Changing a nanobody against a Nocardioides Ltp family lipoprotein

The target is an Ltp family lipoprotein from Nocardioides, possibly just one domain of it: MTASQENAIKSAESYLDMSGFSRQGLIDQLSSQYGDDYPRADAIFAVNHLDVDWNAEAVESAESYLDMSGFSRQGLIDQLSSQYGDQYTVAQATYAANKVGL

The starting nanobody, numbered sequentially along its chain: QVQLQESGGGLVQPGGSLRLSCAASGLTVRIKAMGWFRQAPGKEREFVAMIRRPPPGTDYADSVKGRFTISRDNGKNTVYLQMDSLKPEDTAVYYCAAALLASDDLTNLNNYQSWGQGTQVTVSS

In silico complex, binder last:
């Protein structure tokens, strides 16, 4: 692994420890100039290397939202799957809504 | 929870410039967008500018387009409003705000969940 790839893995692990992330959201966080500004290929490498359970991440995100506010089932699914929200797949967002009892 | 603190307000002559800063702390990875709003005495709080993290984008009120620029640092916790060519009608308390939920209308103040205390900008000769 390159030093950039190793550092991107460490950054990804830190973000996952702080909050739930979708695959695309984590790639965007690592590769955005307003985030960590890793080359996008290194961000993708890091995220793929970690073999993340994205359903579990979606549940973590759902729990965080419910701690902040009430949501209808569809409202939570929309929040989790929107390109302006967390960017989970609809399947992952639906899994999370089911898991948290909505 | 997200806390916001504005700074950089002050007194400036017409045609002058100011740079406002907004430092975010707490669970800042949850921020979807940050915006600037302003409220002149006796007026409603109005949209000035916003910067969205995913996907990246900015928007401005028509009254400030071409004069104000919103930006954020690479550390991602501080947002700036560069205000150039200031006019007396720009006099207001400027508020920083954070949107923690996705929204398709980030010009609406009701879509921001965290707010700073405000910083006074006065444009006067």
């Amino acid at each position: 692994m390159t030093a950039s790839q190793e550092n991107a893995i460490k950054s990804a692990e830190s973000y996952l420890d702080m909050s739930g992330f979708s695959r695309q959201g984590l790639i965007d966080q690592l590769s955005s100039q307003y985030g960590d500004d890793y080359p996008r290929a290194d961000a993708i490498f890091a995220v793929n290397h970690l073999d993340v359970d994205w359903n579990a991440e979606a549940v973590e995100s759902a729990e965080s939202y419910l701690d902040m506010s009430g949501f209808s089932r569809q409202g939570l699914i929309d929040q989790l799957s929107s390109q302006y929200g967390d960017q989970y797949t609809v399947a992952q967002a639906t899994y999370a809504a089911n898991k948290v009892g909505l | 929870q997200v806390q916001l603190q504005e700074s950089g307000g002050g007194l400036v002559q017409p045609g002058g410039s100011l740079r406002l800063s907004c430092a975010a702390s707490g669970l800042t990875v949850r921020i979807k967008a940050m915006g600037w709003f302003r409220q002149a005495p006796g007026k409603e709080r109005e949209f000035v500018a916003m910067i969205r993290r995913p996907p990246p984008g900015t928007d401005y009120a028509d009254s400030v387009k071409g004069r104000f620029t919103i930006s954020r640092d690479n550390g991602k916790n501080t947002v700036y409003l560069q205000m150039d060519s200031l006019k007396p009608e720009d006099t207001a308390v400027y508020y920083c705000a954070a949107a923690l939920l996705a929204s398709d209308d980030l010009t609406n103040l009701n879509n921001y969940q965290s707010w700073g205390q405000g910083t006074q900008v006065t444009v006067s000769s």

All structures and binding changes here come from computer predictions, not measurements.

The first mutant was V29G/R52N. Relative to the starting design, it made the predicted interaction much weaker. V29, in CDR1, had rested against the target's Y15 and F21, and R52, in CDR2, had lain against the target's Y84. Glycine has no side chain to cover aromatic rings, and asparagine lacks arginine's reach, so either change could have removed useful packing. The mutant could not be placed reliably on the target.

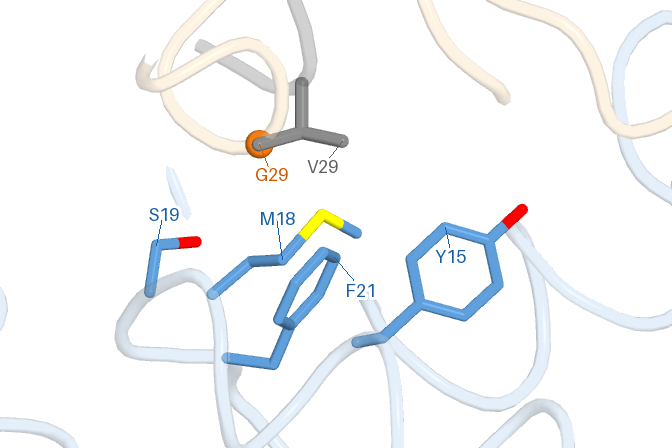
V29G beside the target's Y15, M18, S19 and F21, with the old side chain in gray, the new one in orange and target residues in blue. In every panel, a dashed line is a polar contact in that particular model; the text follows the consensus of the predictions, so the two can differ.

Adding R52G/P55L to the starting design was expected to weaken binding. Both of these CDR2 residues had leaned on the target's Y84, and the mutant's position was too uncertain to show what replaced those contacts. Trading an arginine for glycine and a proline for leucine may also have loosened the loop.

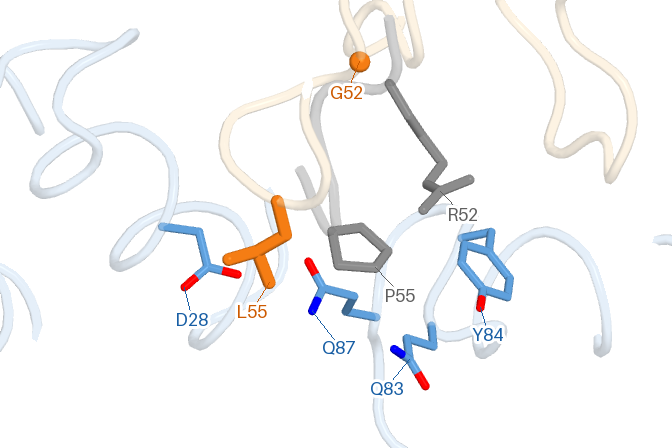
R52G/P55L with the target's D28, Q83, Y84 and Q87.

In CDR3, the L101Q/S103A mutant was predicted to bind far less tightly than the starting design. L101 had nestled among the target's Y65, F71 and Q79, while S103 only grazed the target's Y84. No dependable structure emerged. A polar amide in a largely aromatic site seemed the likelier problem, although the two changes were not separated.

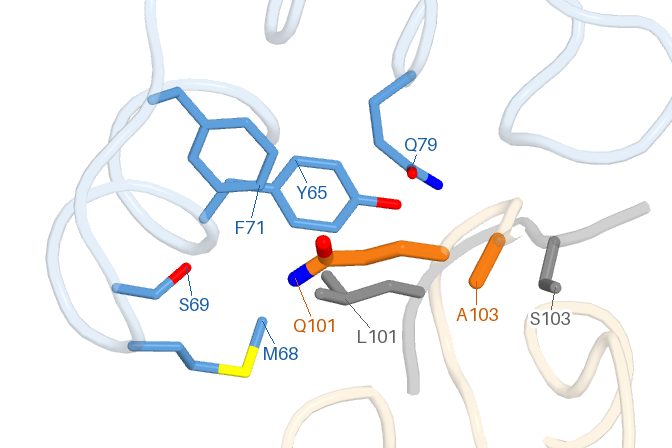
L101Q/S103A near the target's Y65, M68, S69, F71 and Q79.

With K32R/L101F, computed affinity decreased. K32, in CDR1, had donated a hydrogen bond to the target's Y65, lain against its G85 and formed a salt bridge with its D86. Arginine keeps the charge but has a broader tip with different hydrogen-bonding geometry, and phenylalanine keeps position 101 hydrophobic but enlarges it. Without a trustworthy pose, it was unclear which change mattered.

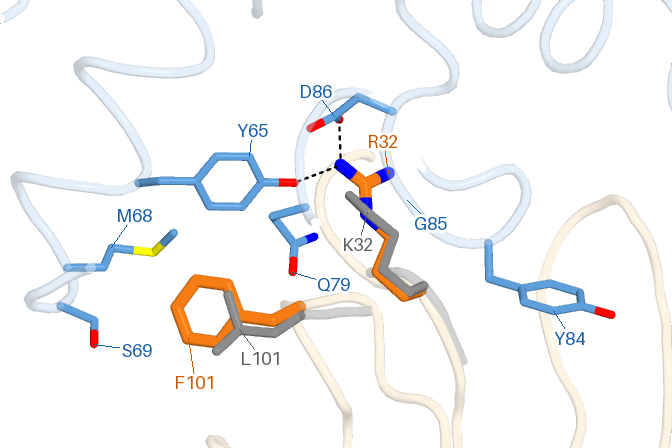
K32R/L101F with the target's Y65, M68, Q79, Y84 and D86.

Compared with the starting design, V29Y/L100M weakened the modelled interaction. V29 had touched the target's Y15 and F21, and L100, in CDR3, the target's M68. Tyrosine is much bulkier than valine and methionine is more flexible than leucine, so the fit may have suffered at either spot. The mutant's own contacts could not be established.

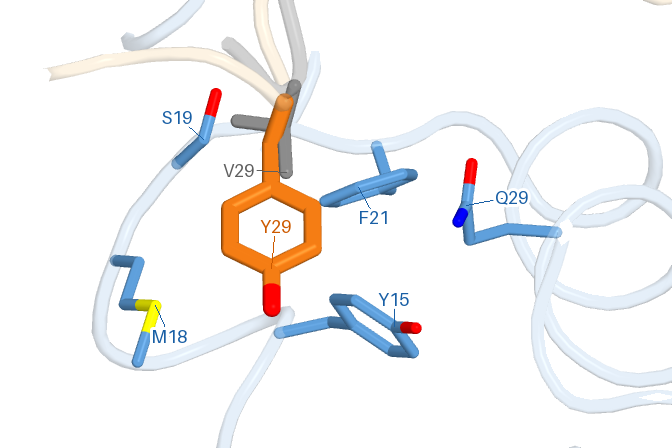
V29Y beside the target's Y15, M18, F21 and Q29.

Putting R53I into CDR2 was expected to make no real difference to binding. The arginine's hydrogen bond to the target's Q29 disappeared, and isoleucine only brushed that residue. The nanobody shifted: V29 left the target's Y15 and picked up its Y65 and M68, the backbone of T28 replaced R30 as the hydrogen-bond partner of the target's S64, and R52 came off the target's Y84. Gains and losses apparently balanced, and the starting design remained the current lead.

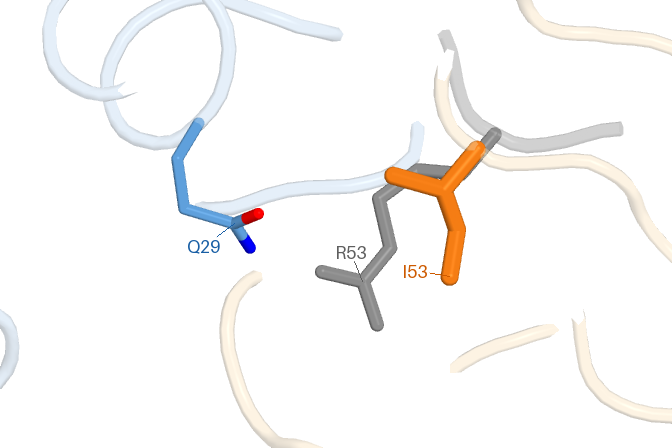
R53I next to the target's Q29.

The P55T/A102L mutant was predicted to bind much less tightly than the current lead. P55 and the CDR3 residue A102 had both touched the target's Y84, and the backbone of A102 had hydrogen-bonded to the target's Q79. An alanine held that close may leave little room for a branched replacement, though the mutant gave no clear pose in which to check.

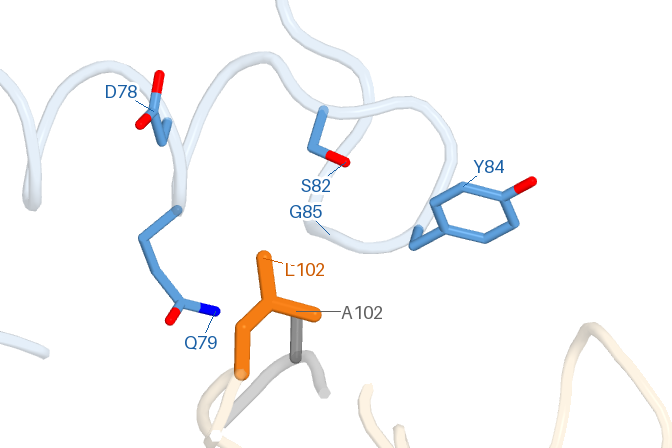
A102L among the target's D78, Q79, S82, Y84 and G85.

With P54V/S103V, predicted affinity fell sharply, and the binding position became uncertain. P54, in CDR2, had only skimmed the target's Q83, Y84, G85 and Q87, and S103 had only skimmed its Y84. Such faint contacts did not explain the loss, which may have come from altered loop shapes.

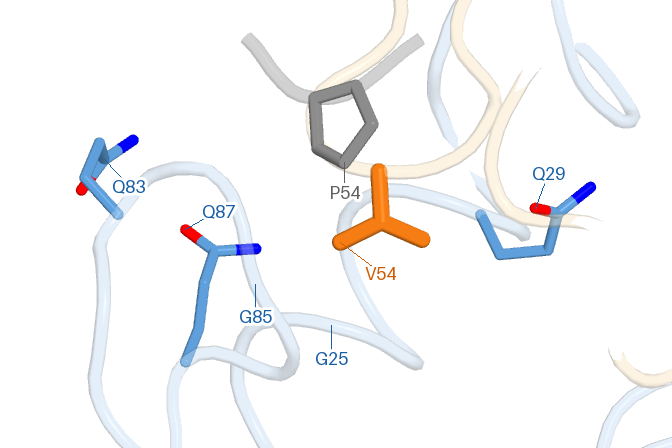
P54V near the target's G25, Q29, Q83, G85 and Q87.

Relative to the current lead, K32Y made the computed interaction far weaker, with no reliable placement on the target. Tyrosine is uncharged, so it could not replace the salt bridge to the target's D86, and its rigid ring probably fitted poorly where the lysine had reached the target's Y65 and G85. Since the change came alone, it marked K32 as an important position.

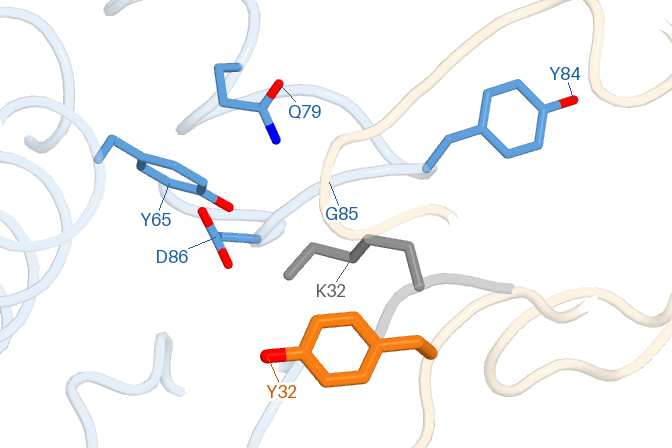
K32Y laid onto the earlier design's pose, with the target's Y65, Q79, Y84, G85 and D86.

Adding P55T alone was expected to leave binding about the same, and it was not kept. Threonine gave up the proline's contact with the target's Y84 and lay loosely near its D28 and S32. R53 lost its hydrogen bond to the target's Q29, but P54 settled against the target's D28 and Q29 and made a backbone hydrogen bond to its S32. This tolerance pointed to A102L as the likely source of trouble in P55T/A102L.

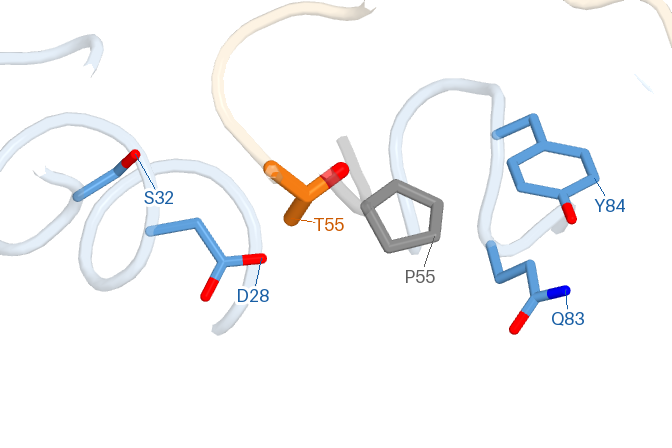
P55T with the target's D28, S32, Q83 and Y84.

The R53L/P55L mutant was predicted to bind more tightly, and it became the current lead. L53 had no consistent partner in place of the target's Q29, and L55 lay against the target's D28 instead of its Y84. As the nanobody shifted, V29 exchanged the target's Y15 for M68. R30 let go of the target's S64, leaned on its F21 and hydrogen-bonded to the backbone of its G85. The benefit may have come from this reseating of CDR1 more than from the leucines' own contacts.

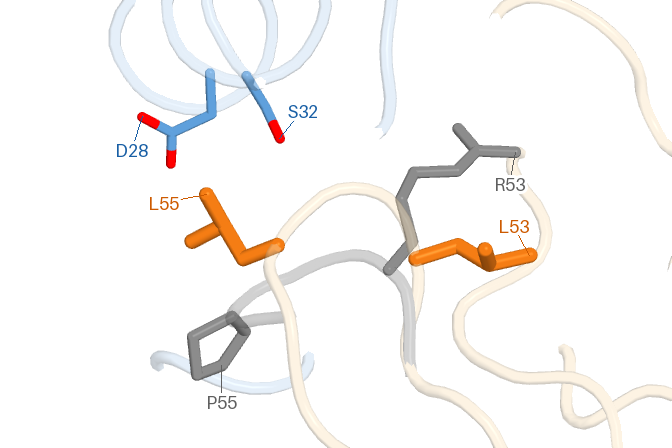
R53L/P55L near the target's D28 and S32, with the old binder laid onto the new pose.

With L55Y/A102K on that lead, modelled affinity went down. Y55 lost the leucine's contact with the target's D28 and only grazed its S32. K102 kept the backbone hydrogen bond to the target's Q79 and stretched along its D78, Q79, S82 and Y84, so a long, unbranched side chain could be accommodated. However, V29 swapped the target's M68 for Y15 again, and R30 lost the target's F21 and G85. Undoing the CDR1 arrangement may have outweighed the lysine's extra contacts.

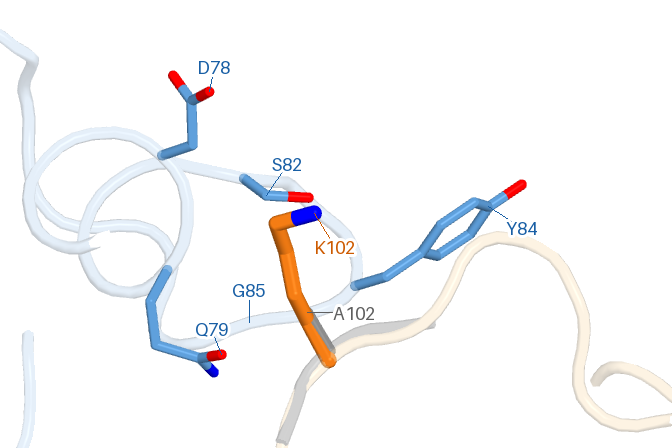
A102K among the target's D78, Q79, S82, Y84 and G85.

Compared with the current lead, L100V strengthened the predicted interaction and was carried forward. Valine touched the target's M68 just as leucine had. Nearby, V29 gained the target's Y65 and K32 added close packing against its D86, while L101 lost a contact with its M68. The shorter hydrophobic side chain may have let CDR1 settle closer.

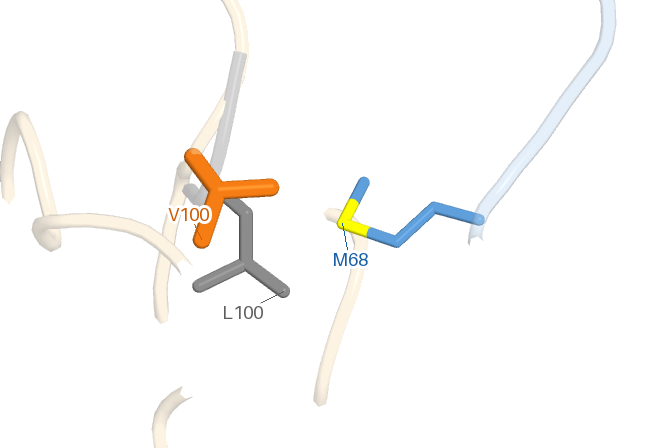
L100V beside the target's M68.

Adding K32R/A102L to this lead was expected to weaken binding greatly, and no credible pose was found. The changes put at risk the lysine's links to the target's Y65, G85 and D86 and the alanine's hold on its Q79 and Y84. Each had already appeared in another pair that fared poorly, which cast suspicion on both without isolating either.

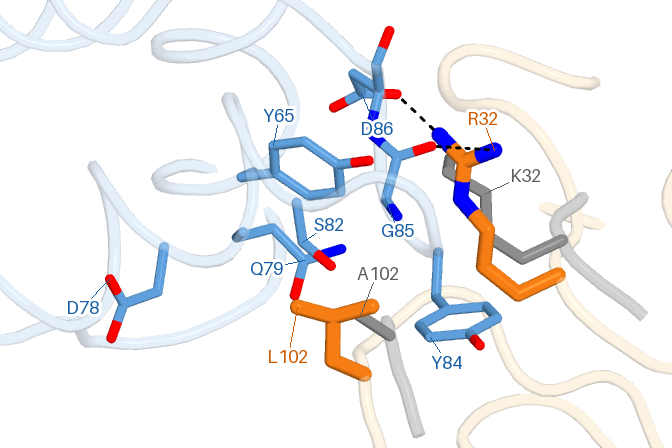
K32R/A102L with the target's Y65, Q79, Y84, G85 and D86.

The L106W mutant, in CDR3, was predicted to bind less tightly than the current lead. Leucine had made no lasting contact there. Tryptophan reached the target's Y84, but the binder's D104 lost its own contact with that ring. The large side chain seemed to displace an existing interaction, and pairing two aromatics did not repay the loss.

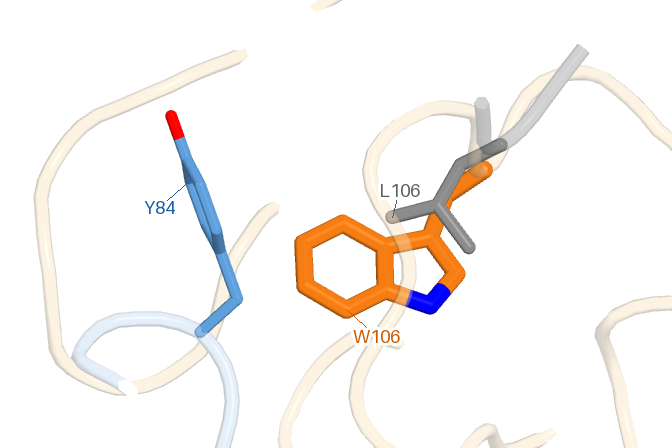
L106W next to the target's Y84.

With P54T/L101F, computed affinity increased, giving a new lead. F101 kept the target's Y65 and F71, gave up its Q79 and added its M68 and S69, a largely hydrophobic patch well suited to an aromatic ring. In that lead's predecessor, P54 had touched the target's D28 and Q29 and made a backbone hydrogen bond to its S32; T54 bonded through its backbone to the target's Y34 instead. L55 moved from the target's D28 to Y84, R30 traded the target's G85 for G25 and a hydrogen bond to Q29, and V29 lost the target's S64. Neither change could take sole credit, but the earlier K32R/L101F result now looked more like a matter of the arginine or the surrounding sequence.

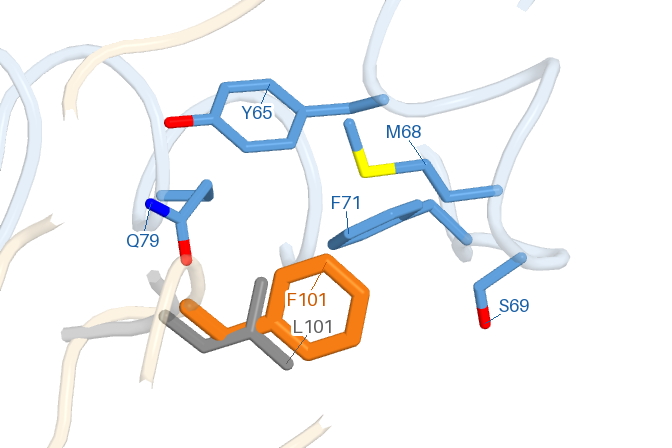
L101F among the target's Y65, M68, S69, F71 and Q79.

The best design overall carried R53L/P54T/P55L/L100V/L101F, and it was predicted, with a confident interface, to bind far better than the starting nanobody: QVQLQESGGGLVQPGGSLRLSCAASGLTVRIKAMGWFRQAPGKEREFVAMIRLTLPGTDYADSVKGRFTISRDNGKNTVYLQMDSLKPEDTAVYYCAAAVFASDDLTNLNNYQSWGQGTQVTVSS

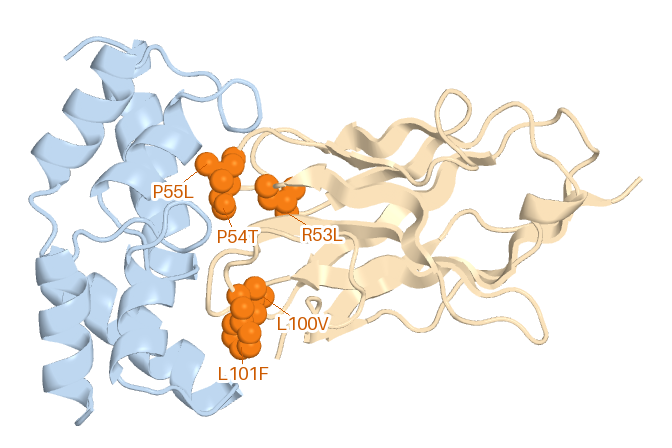
The whole final complex, with the target in pale blue, the binder in pale orange and the side chains that differ from the start as orange spheres.

For this target, the predictions favored hydrophobic cover over Y65, M68, S69 and F71, supplied by the binder's compact V29 and aromatic F101, with valine preferred to leucine at 100. They favored lysine at 32 to join the target's Y65 and D86, and alanine at 102, its backbone bonded to the target's Q79. The binder's R52, L55, A102 and D104 gathered around the target's Y84, while R30 spanned the target's F21, G25 and Q29. The binder's T54 and P56, with framework residues R72, N74 and G75, held the target's Y34.

The predictions argued most directly against tyrosine at 32 and tryptophan at 106. Less certainly, because these came in pairs, they disfavored arginine at 32, leucine at 102, glutamine at 101, glycine or tyrosine at 29, and shortening R52. The binder's positions 53 to 55 offered the most room for change.